# Substitutions in a minibinder against prefoldin subunit beta

Target, prefoldin subunit beta: MDKITEENIQEKINLFQQMQQQAQALTQQTSQIEMSVNEIERTLNEIEDTNDKSTLYRAIGSIMQKVDNVKQLKKELMDEKETLEIRNKSLKGQVENLNVQINEMQSKLTPIVQSLQENKNQDVTQ

Starting binder: PSLSPEERTRRIRQLIILMLRWLDYMERRDRRRGGRGAERRRRSRRRRRERRALLEMLENVQSQ

A model of the two together, with the target as the first chain:
């Protein structure tokens, strides 16, 4: 990682691109999980004052099922939310670790790329 | 075996372009996270300076 040479420049390009693609893919996954968590939160807020006497339906695939136990539904939603939050925290850690590694790689590569350009320009003009 | 000057230039250009894409990605991510205004503004200014330096290097590579 500290040296760019003609022999390893393509390897560095491939690694850099792969790491960037992985970071973007994991970031997209965290966004999808956050959307799911936000949906669960909105649902829990909307049913906060609802009791078993209210008519509620939930989607199971393409069908709508009447909810017979609102208290149990609330518990299931809270458990699902917690599970998703734990998974998302792990994914966010992986994203941050990748982001740090990519930033470090870029910081090390930029002056090396500039140095390679300067040496080439000086050699060519003669 | 060493690369031809043209191949080396092409690979350096590719690397600069990937670095520019990464700066743009980090700027978009920073905007979405909505961090503290002063800290976010400082990071954005730093990325803009780094971006300008990379664009200058890219122009130098292409003008050869």
């Amino acid at each position: 990682m500290d040296k760019i040479t003609e022999e390893n420049i393509q390897e560095k390009i491939n690694l850099f691109q792969q790491m960037q693609q992985q970071a973007q893919a994991l970031t997209q996954q965290t966004s999808q999980i956050e959307m799911s968590v936000n949906e669960i939160e909105r649902t829990l807020n909307e049913i906060e004052d609802t009791n078993d006497k209210s008519t509620l339906y939930r989607a199971i695939g393409s069908i709508m099922q009447k909810v017979d136990n609102v208290k149990q539904l609330k518990k299931e939603l809270m458990d699902e939310k917690e599970t998703l939050e734990i998974r998302n925290k792990s994914l966010k850690g992986q994203v941050e670790n990748l982001n740090v590694q990519i930033n470090e790689m870029q910081s090390k590569l930029t002056p090396i790329v500039q140095s390679l350009q300067e040496n080439k320009n000086q050699d060519v003009t003669q | 075996p060493s690369l031809s000057p043209e191949e080396r230039t092409r690979r350096i250009r590719q690397l600069i372009i990937l670095m520019l894409r990464w700066l743009d990605y980090m700027e978009r991510r920073d905007r979405r996270r909505g961090g503290r205004g002063a800290e976010r503004r400082r990071r954005s200014r730093r990325r803009r300076r780094e971006r300008r330096a990379l664009l200058e290097m890219l122009e130098n590579v292409q003008s050869q």

All structures and binding outcomes here are computed predictions, not measurements.

## p.Leu18Ala + p.Met19Leu + p.Arg32Gln + p.Glu50Met

Problem: Do these binder substitutions compromise recognition of the target?

Solution: Yes, predicted recognition suffers severely. In the binder's first helix, Leu18 and Met19 originally pack against target Phe16. The mutant cannot be placed reliably, so contacts cannot identify a cause. The starting design remains the parent, the best design so far, on which the next mutant is built.

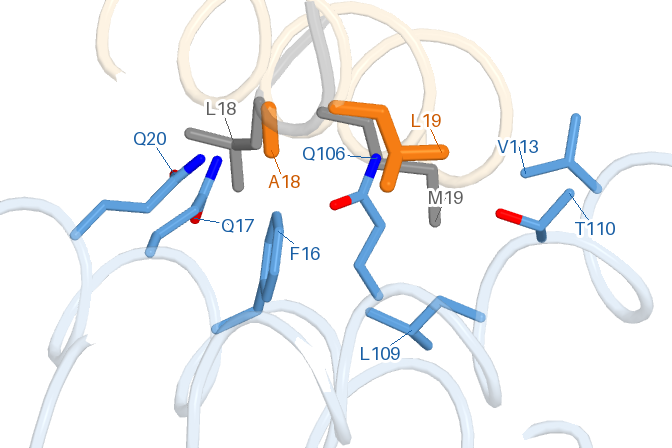
Binder p.Met19Leu + p.Leu18Ala near target Phe16 and Gln106, with old side chains gray, new ones orange and target residues blue. Here and below, any dashes link polar atoms that lie close in one sampled model; the text follows the consensus of the predictions, so the two can differ.

## p.Arg11Tyr + p.Trp22Ala + p.Arg32Leu + p.Met57Gln

Problem: Does this combination cost us anything in binding?

Solution: Yes, much predicted binding is lost. Binder Trp22 lies against target Gln20, Ala23, Asn99 and Ile102 and hydrogen-bonds to Asn103, whereas alanine only grazes the site. Leaving that space unfilled may hurt, although no substitution is isolated.

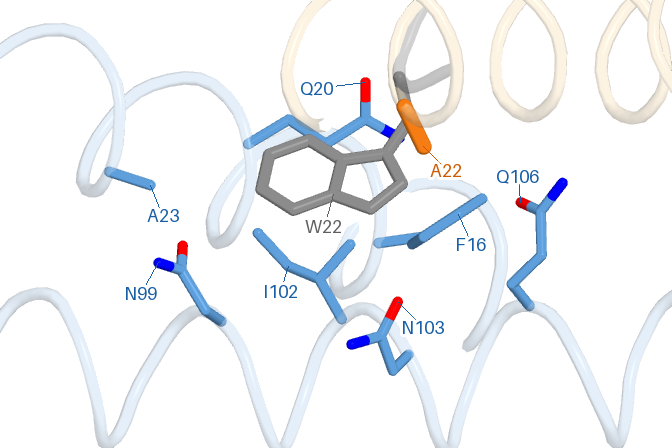
Binder p.Trp22Ala near target Gln20, Ile102 and Asn103.

## p.Ser2Arg

Problem: Tighter or looser binding after p.Ser2Arg?

Solution: Neither, really, in the prediction, so the parent stays. Serine and arginine at this loop position both merely brush target Glu6, and the added charge forms no salt bridge.

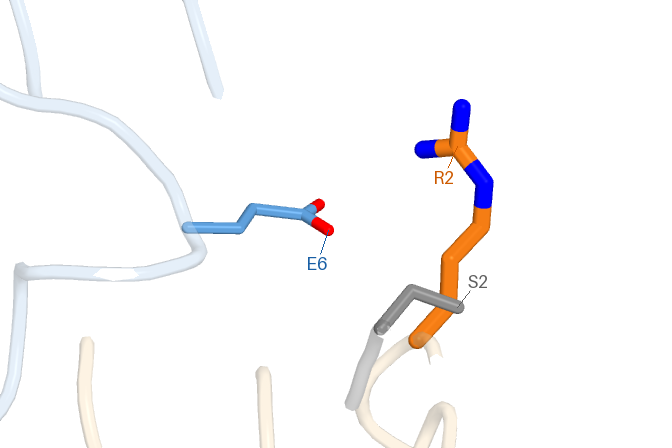
Binder p.Ser2Arg near target Glu6.

## p.Arg11Leu + p.Trp22Ser + p.Tyr25Ala + p.Arg29Asn

Problem: Is this set neutral as far as binding goes?

Solution: No, it is predicted to be highly detrimental. Binder Ser22 trades tryptophan's broad packing for a hydrogen bond to target Gln106. Ala25 loses target Gln24 and Thr27, and Asn29 loses the salt bridge to target Glu96. Stripping two aromatic rings from the first helix plausibly contributes.

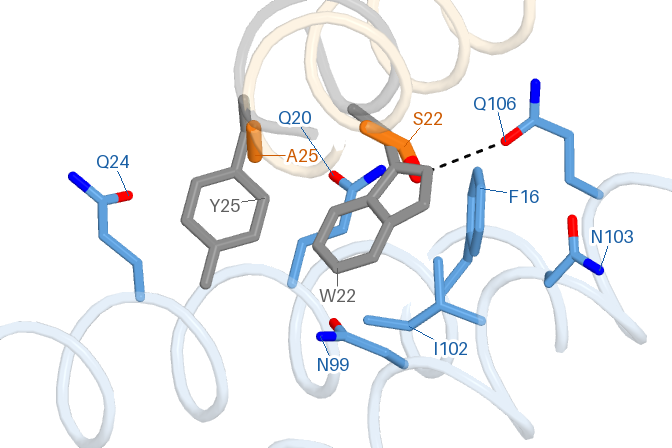
Binder p.Trp22Ser + p.Tyr25Ala near target Gln24, Ile102 and Gln106.

## p.Leu15Ile + p.Met57Gln

Problem: Would you expect this pair to help the binder engage the target?

Solution: Yes, it should help, and this mutant becomes the parent. Binder Ile15 keeps leucine's hydrophobic contacts with target Ile13, Leu109 and Val113 but loses Phe16. On the second helix, Gln57 replaces methionine's packing and backbone hydrogen bond with a side-chain hydrogen bond to target Gln117. Both suit their surroundings, and neither can take sole credit.

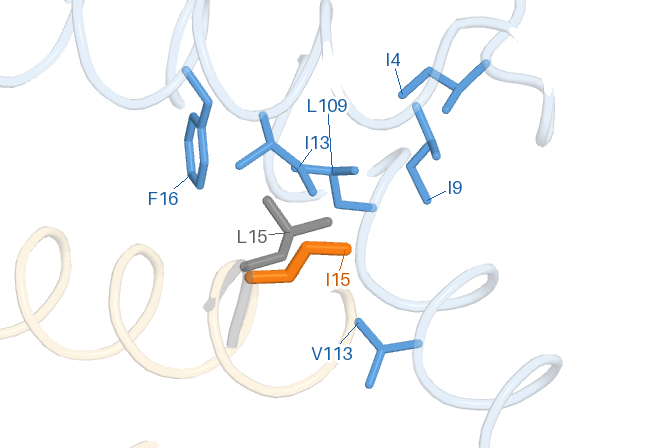
Binder p.Leu15Ile near target Ile13, Leu109 and Val113.

## p.Arg11Tyr + p.Met19Leu + p.Trp22Phe + p.Arg29Tyr

Problem: Do these substitutions compromise recognition?

Solution: Yes, modelled recognition is badly compromised. In the parent, these first-helix positions engage target Gln10, Leu109, Asn103 and Glu96, respectively. No dependable arrangement emerges for the mutant, leaving the cause unresolved.

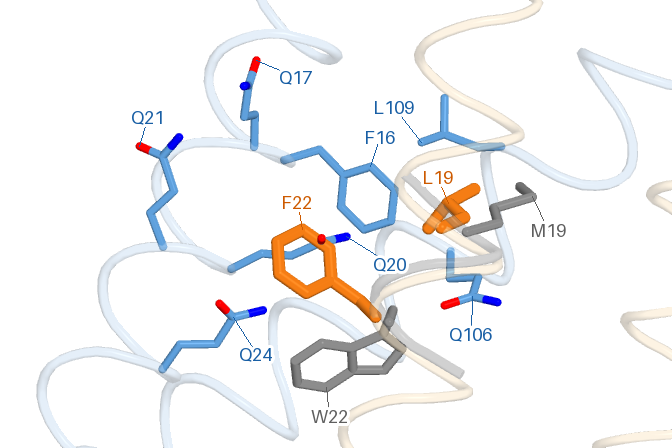
Binder p.Trp22Phe + p.Met19Leu, overlaid on the parent's pose, near target Phe16, Gln20 and Gln106.

## p.Arg32Asn

Problem: Does p.Arg32Asn cost us any binding?

Solution: No cost; predicted binding holds, and the parent is kept. The shorter asparagine loses arginine's hydrogen bond to target Ser31, suggesting that this contact late in the first helix matters little.

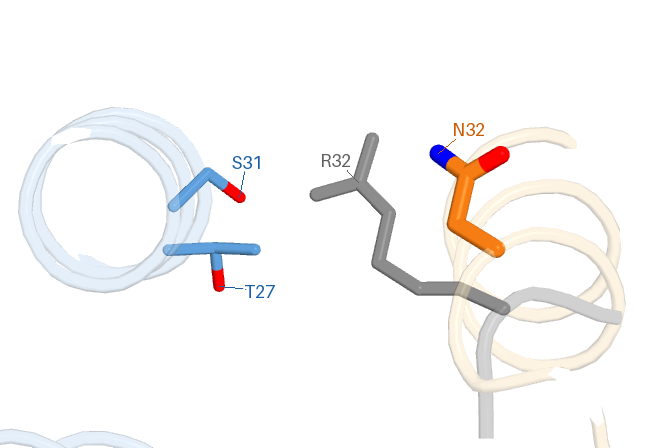
Binder p.Arg32Asn near target Thr27 and Ser31.

## p.Arg8Leu

Problem: Tighter or looser after p.Arg8Leu?

Solution: Much looser, by prediction. Early in the first helix, both side chains rest against target Leu116, so the contacts do not explain the drop. Arginine's charge or reach may matter.

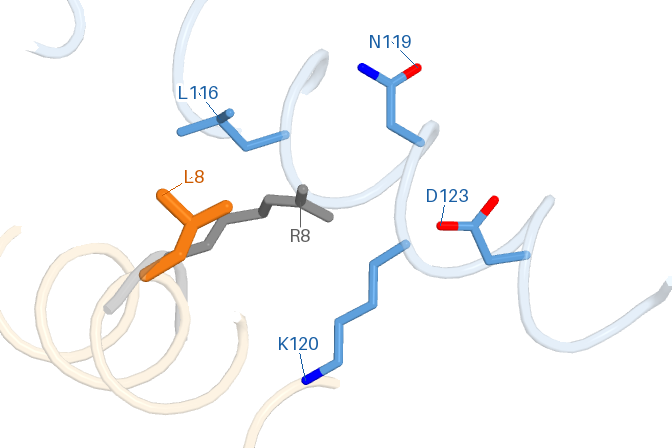
Binder p.Arg8Leu near target Leu116, Lys120 and Asp123.

## p.Leu18Val + p.Trp22Asn + p.Arg32Thr + p.Gln57Leu

Problem: Is this combination neutral for binding?

Solution: No, it is computed to be very detrimental. Binder Val18 preserves leucine's contacts. Asn22 hydrogen-bonds to target Asn103 and Gln106 but loses tryptophan's packing against Gln20, Ala23 and Asn99. Nonpolar Leu57 forfeits the bond to target Gln117. The new polar contacts apparently cannot offset the losses.

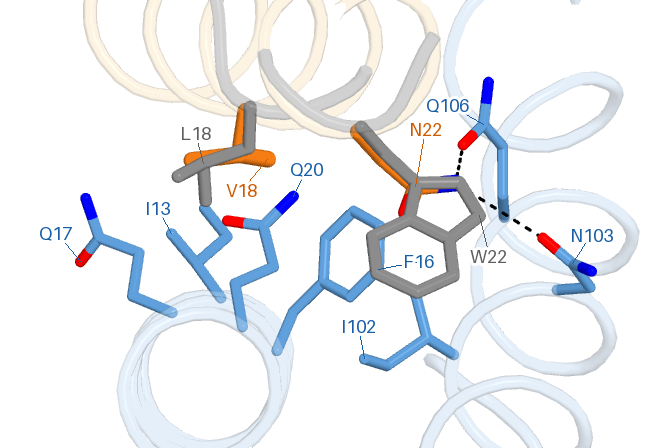
Binder p.Trp22Asn + p.Leu18Val near target Phe16, Asn103 and Gln106.

## p.Glu50Asp

Problem: Would you expect p.Glu50Asp to help engagement?

Solution: No, modelled engagement seems unaffected, and the parent stays. Neither acidic side chain makes a lasting contact with the target from this second-helix position.

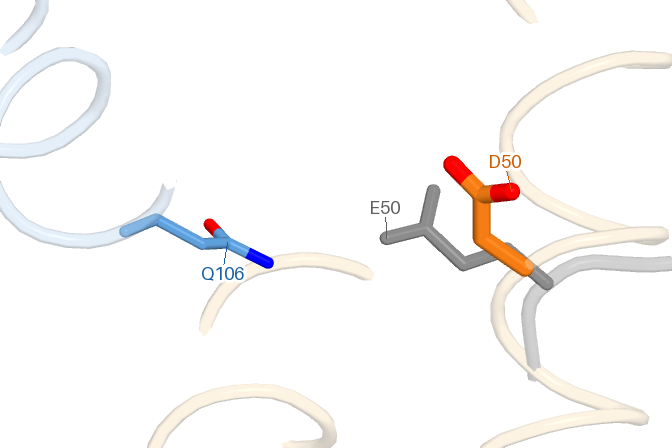
Binder p.Glu50Asp near target Gln106.

## p.Leu3Tyr + p.Arg29Pro

Problem: Does this pair compromise recognition?

Solution: Yes, predicted recognition is compromised. In the binder's opening loop, Tyr3 keeps leucine's contact with target Glu6 and adds a hydrogen bond to its backbone. Binder Pro29 loses the salt bridge to target Glu96 and, lacking a backbone amide hydrogen, may distort the first helix.

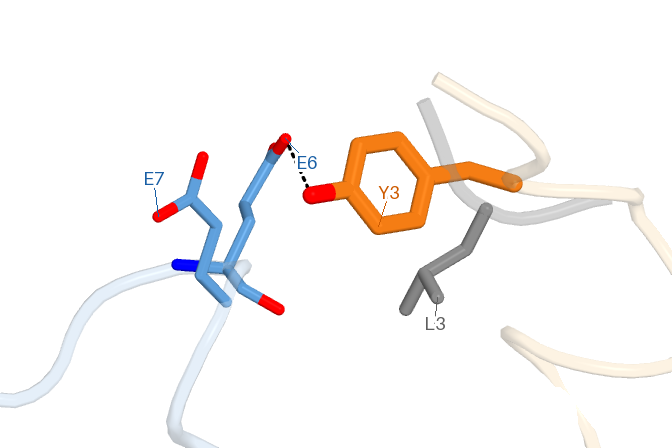
Binder p.Leu3Tyr near target Glu6 and Glu7.

## p.Arg29Tyr

Problem: Does p.Arg29Tyr cost us anything in binding?

Solution: No, it gains predicted binding and becomes the parent. Tyrosine replaces the salt bridge to target Glu96 with a hydrogen bond and packs against target Val95 and Glu96. A ring tipped with a hydroxyl probably suits this partly nonpolar, partly charged patch.

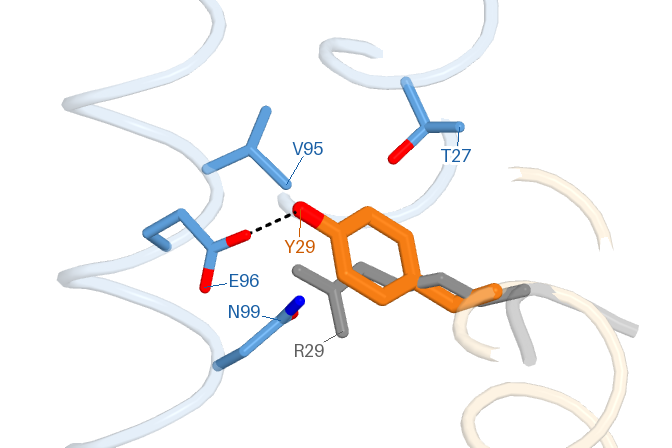
Binder p.Arg29Tyr near target Val95 and Glu96.

## p.Leu3Phe + p.Ile15Ala + p.Leu18Asp + p.Arg21Tyr

Problem: Tighter or looser after these substitutions?

Solution: Far looser, by prediction, with no trustworthy placement on the target. The parent's Ile15 and Leu18 cover hydrophobic target residues, including Ile13 and Phe16. Shrinking one and charging the other could undermine that packing, though neither is tested alone.

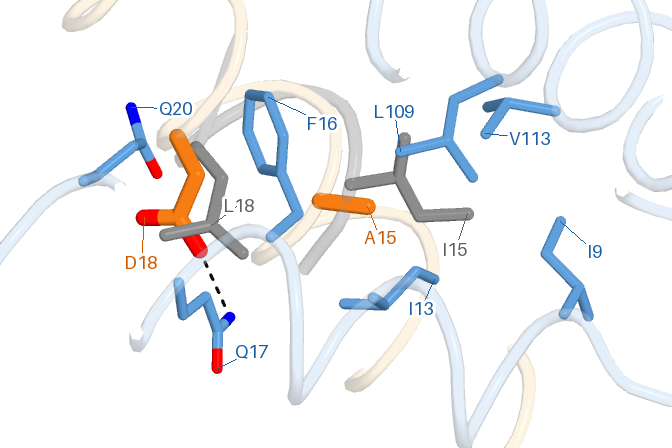
Binder p.Leu18Asp + p.Ile15Ala near target Ile13, Phe16 and Leu109.

## p.Met26Phe

Problem: Is p.Met26Phe a neutral change for binding?

Solution: No, it is predicted to be detrimental in this parent. Both side chains lie against target Asn99, so the contacts offer no explanation. The rigid ring may fit poorly one helical turn from bulky binder Trp22.

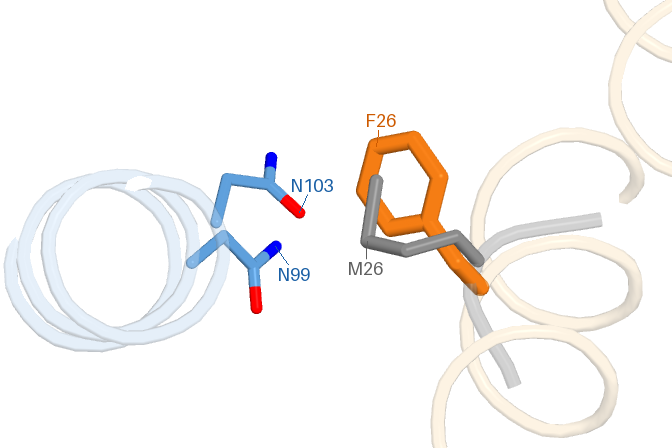
Binder p.Met26Phe near target Asn99 and Asn103.

## p.Met19Leu + p.Arg32Leu

Problem: Would you expect this pair to help engagement?

Solution: No, it is expected to hinder engagement. Binder Leu19 retains target Phe16 and Gln106 but loses Leu109 and Thr110. Binder Leu32 drops the hydrogen bond to target Ser31, and binder Arg33 loses its salt bridge to target Glu96. Leucine's branched shape may suit position 19 poorly, but the effects are not separated.

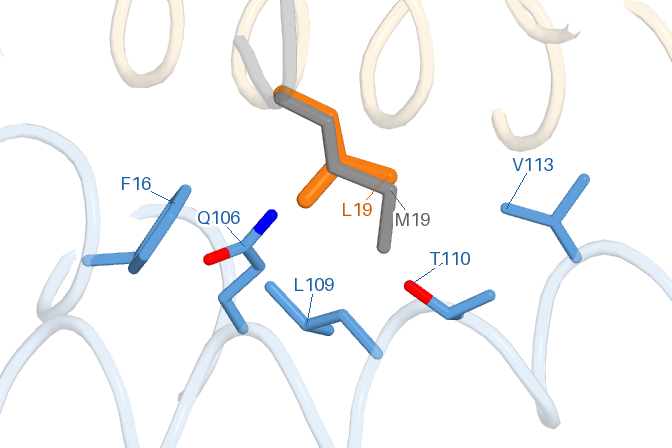
Binder p.Met19Leu near target Gln106, Leu109 and Thr110.

## p.Thr9Arg

Problem: Does p.Thr9Arg compromise recognition?

Solution: No, computed recognition is essentially unaffected, and the parent stays. Threonine in the first helix hydrogen-bonds to target Lys120, whereas arginine puts a like charge beside it. These flexible side chains may accommodate the repulsion.

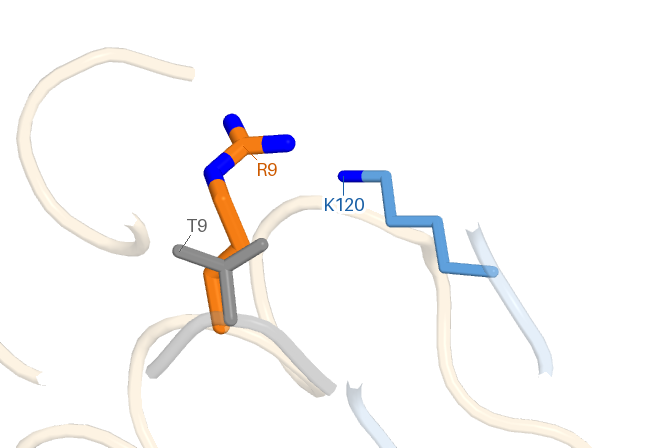
Binder p.Thr9Arg near target Lys120.

## p.Arg11Leu + p.Ile12Ala + p.Trp22Ala + p.Met26Phe

Problem: Does this set cost us any binding?

Solution: No, it gains predicted binding, and all four substitutions enter the parent. Binder Leu11 trades target Gln10 and Ile13 for Ile9, while Ala12 keeps target Leu116 but loses Gln117. Binder Ala22 makes only a backbone hydrogen bond to target Gln20. Phe26 now reaches beyond target Asn99 to Ile102 and Asn103, which tryptophan covered before.

Since p.Met26Phe alone fares worse, the small residue at 22 plausibly makes room for the ring, although positions 11 and 12 may also contribute.

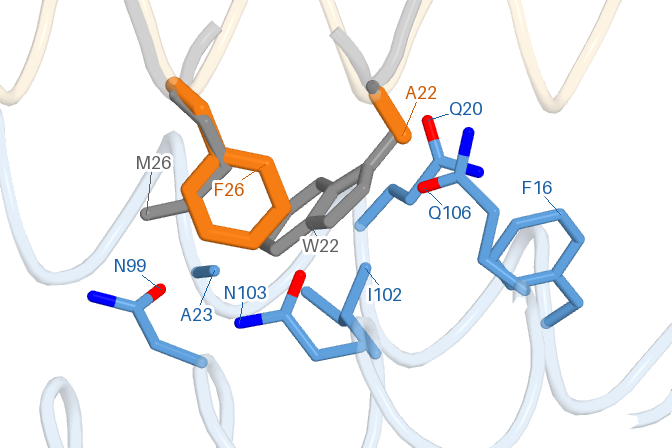
Binder p.Trp22Ala + p.Met26Phe near target Asn99, Ile102 and Asn103.

## p.Met19His + p.Arg32Glu

Problem: Tighter or looser after this pair?

Solution: Neither, by prediction, so the parent stays. Binder His19 packs against and hydrogen-bonds to target Gln106 but loses Leu109 and Thr110. Glu32 only skims target Thr27, where arginine packed. New hydrogen bonds from binder Arg33 to target Thr30 and Ser31 may compensate.

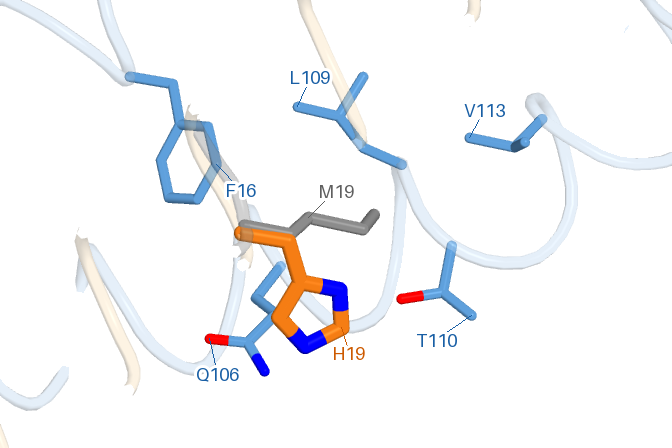
Binder p.Met19His near target Gln106, Leu109 and Thr110.

## p.Arg32Ala

Problem: Is p.Arg32Ala neutral as far as binding goes?

Solution: Yes, it is predicted to be neutral and is not carried forward. Alanine gives up arginine's packing against target Thr27, which binder Tyr29 picks up.

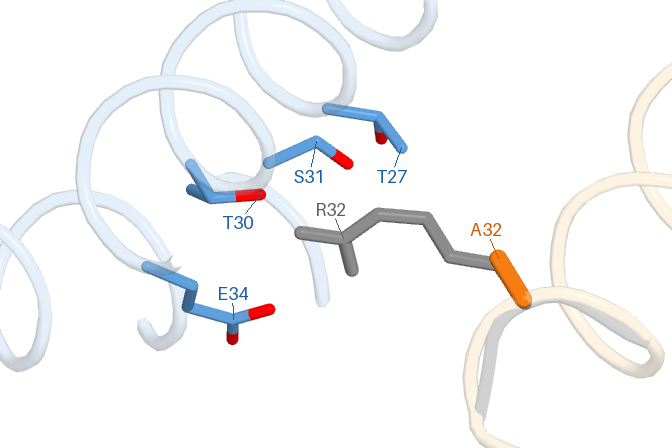
Binder p.Arg32Ala near target Thr27 and Ser31.

## What this target wants from a binder

The best design carries p.Arg11Leu + p.Ile12Ala + p.Leu15Ile + p.Trp22Ala + p.Met26Phe + p.Arg29Tyr + p.Met57Gln. Its interface is confidently modelled, and its predicted binding is far better than the starting design's.

Final binder: PSLSPEERTRLARQIIILMLRALDYFERYDRRRGGRGAERRRRSRRRRRERRALLEQLENVQSQ

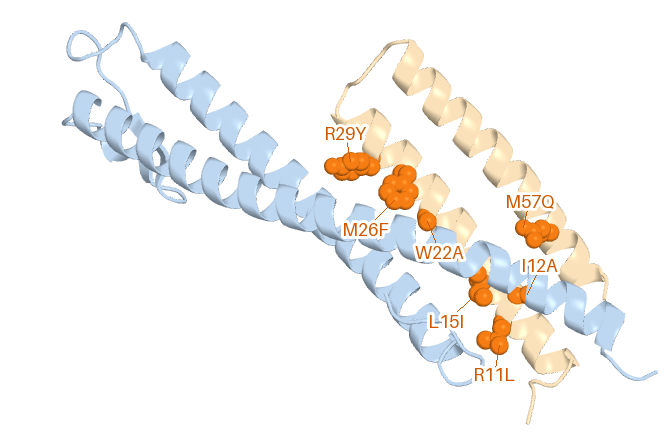
The final complex, with the target pale blue, the binder pale orange and side chains that differ from the start as orange spheres.

The predictions favor an interface carried by the binder's first helix, with hydrophobic Ile15, Ile16, Leu18 and Met19 against target Ile13, Phe16, Leu109 and Val113. They also favor one aromatic ring over target Ile102 and Asn103, supplied by binder Trp22 or, in the best design, by Phe26 beside a small Ala22.

Around this core, they favor binder Arg8 near target Glu6 and Leu116, and binder Tyr29 against target Val95 and Glu96. The best design also hydrogen-bonds through Tyr25 to target Asn99 and through Gln57 to target Gln117. Binder positions 2, 9, 32 and 50 tolerate the single substitutions tried.

The predictions disfavor leucine at binder position 8 and pairing Phe26 with Trp22. On the less certain evidence of combined substitutions, they also disfavor removing Trp22 without a replacement ring, shrinking 15 or 25, shrinking or charging 18, leucine at 19 and proline at 29.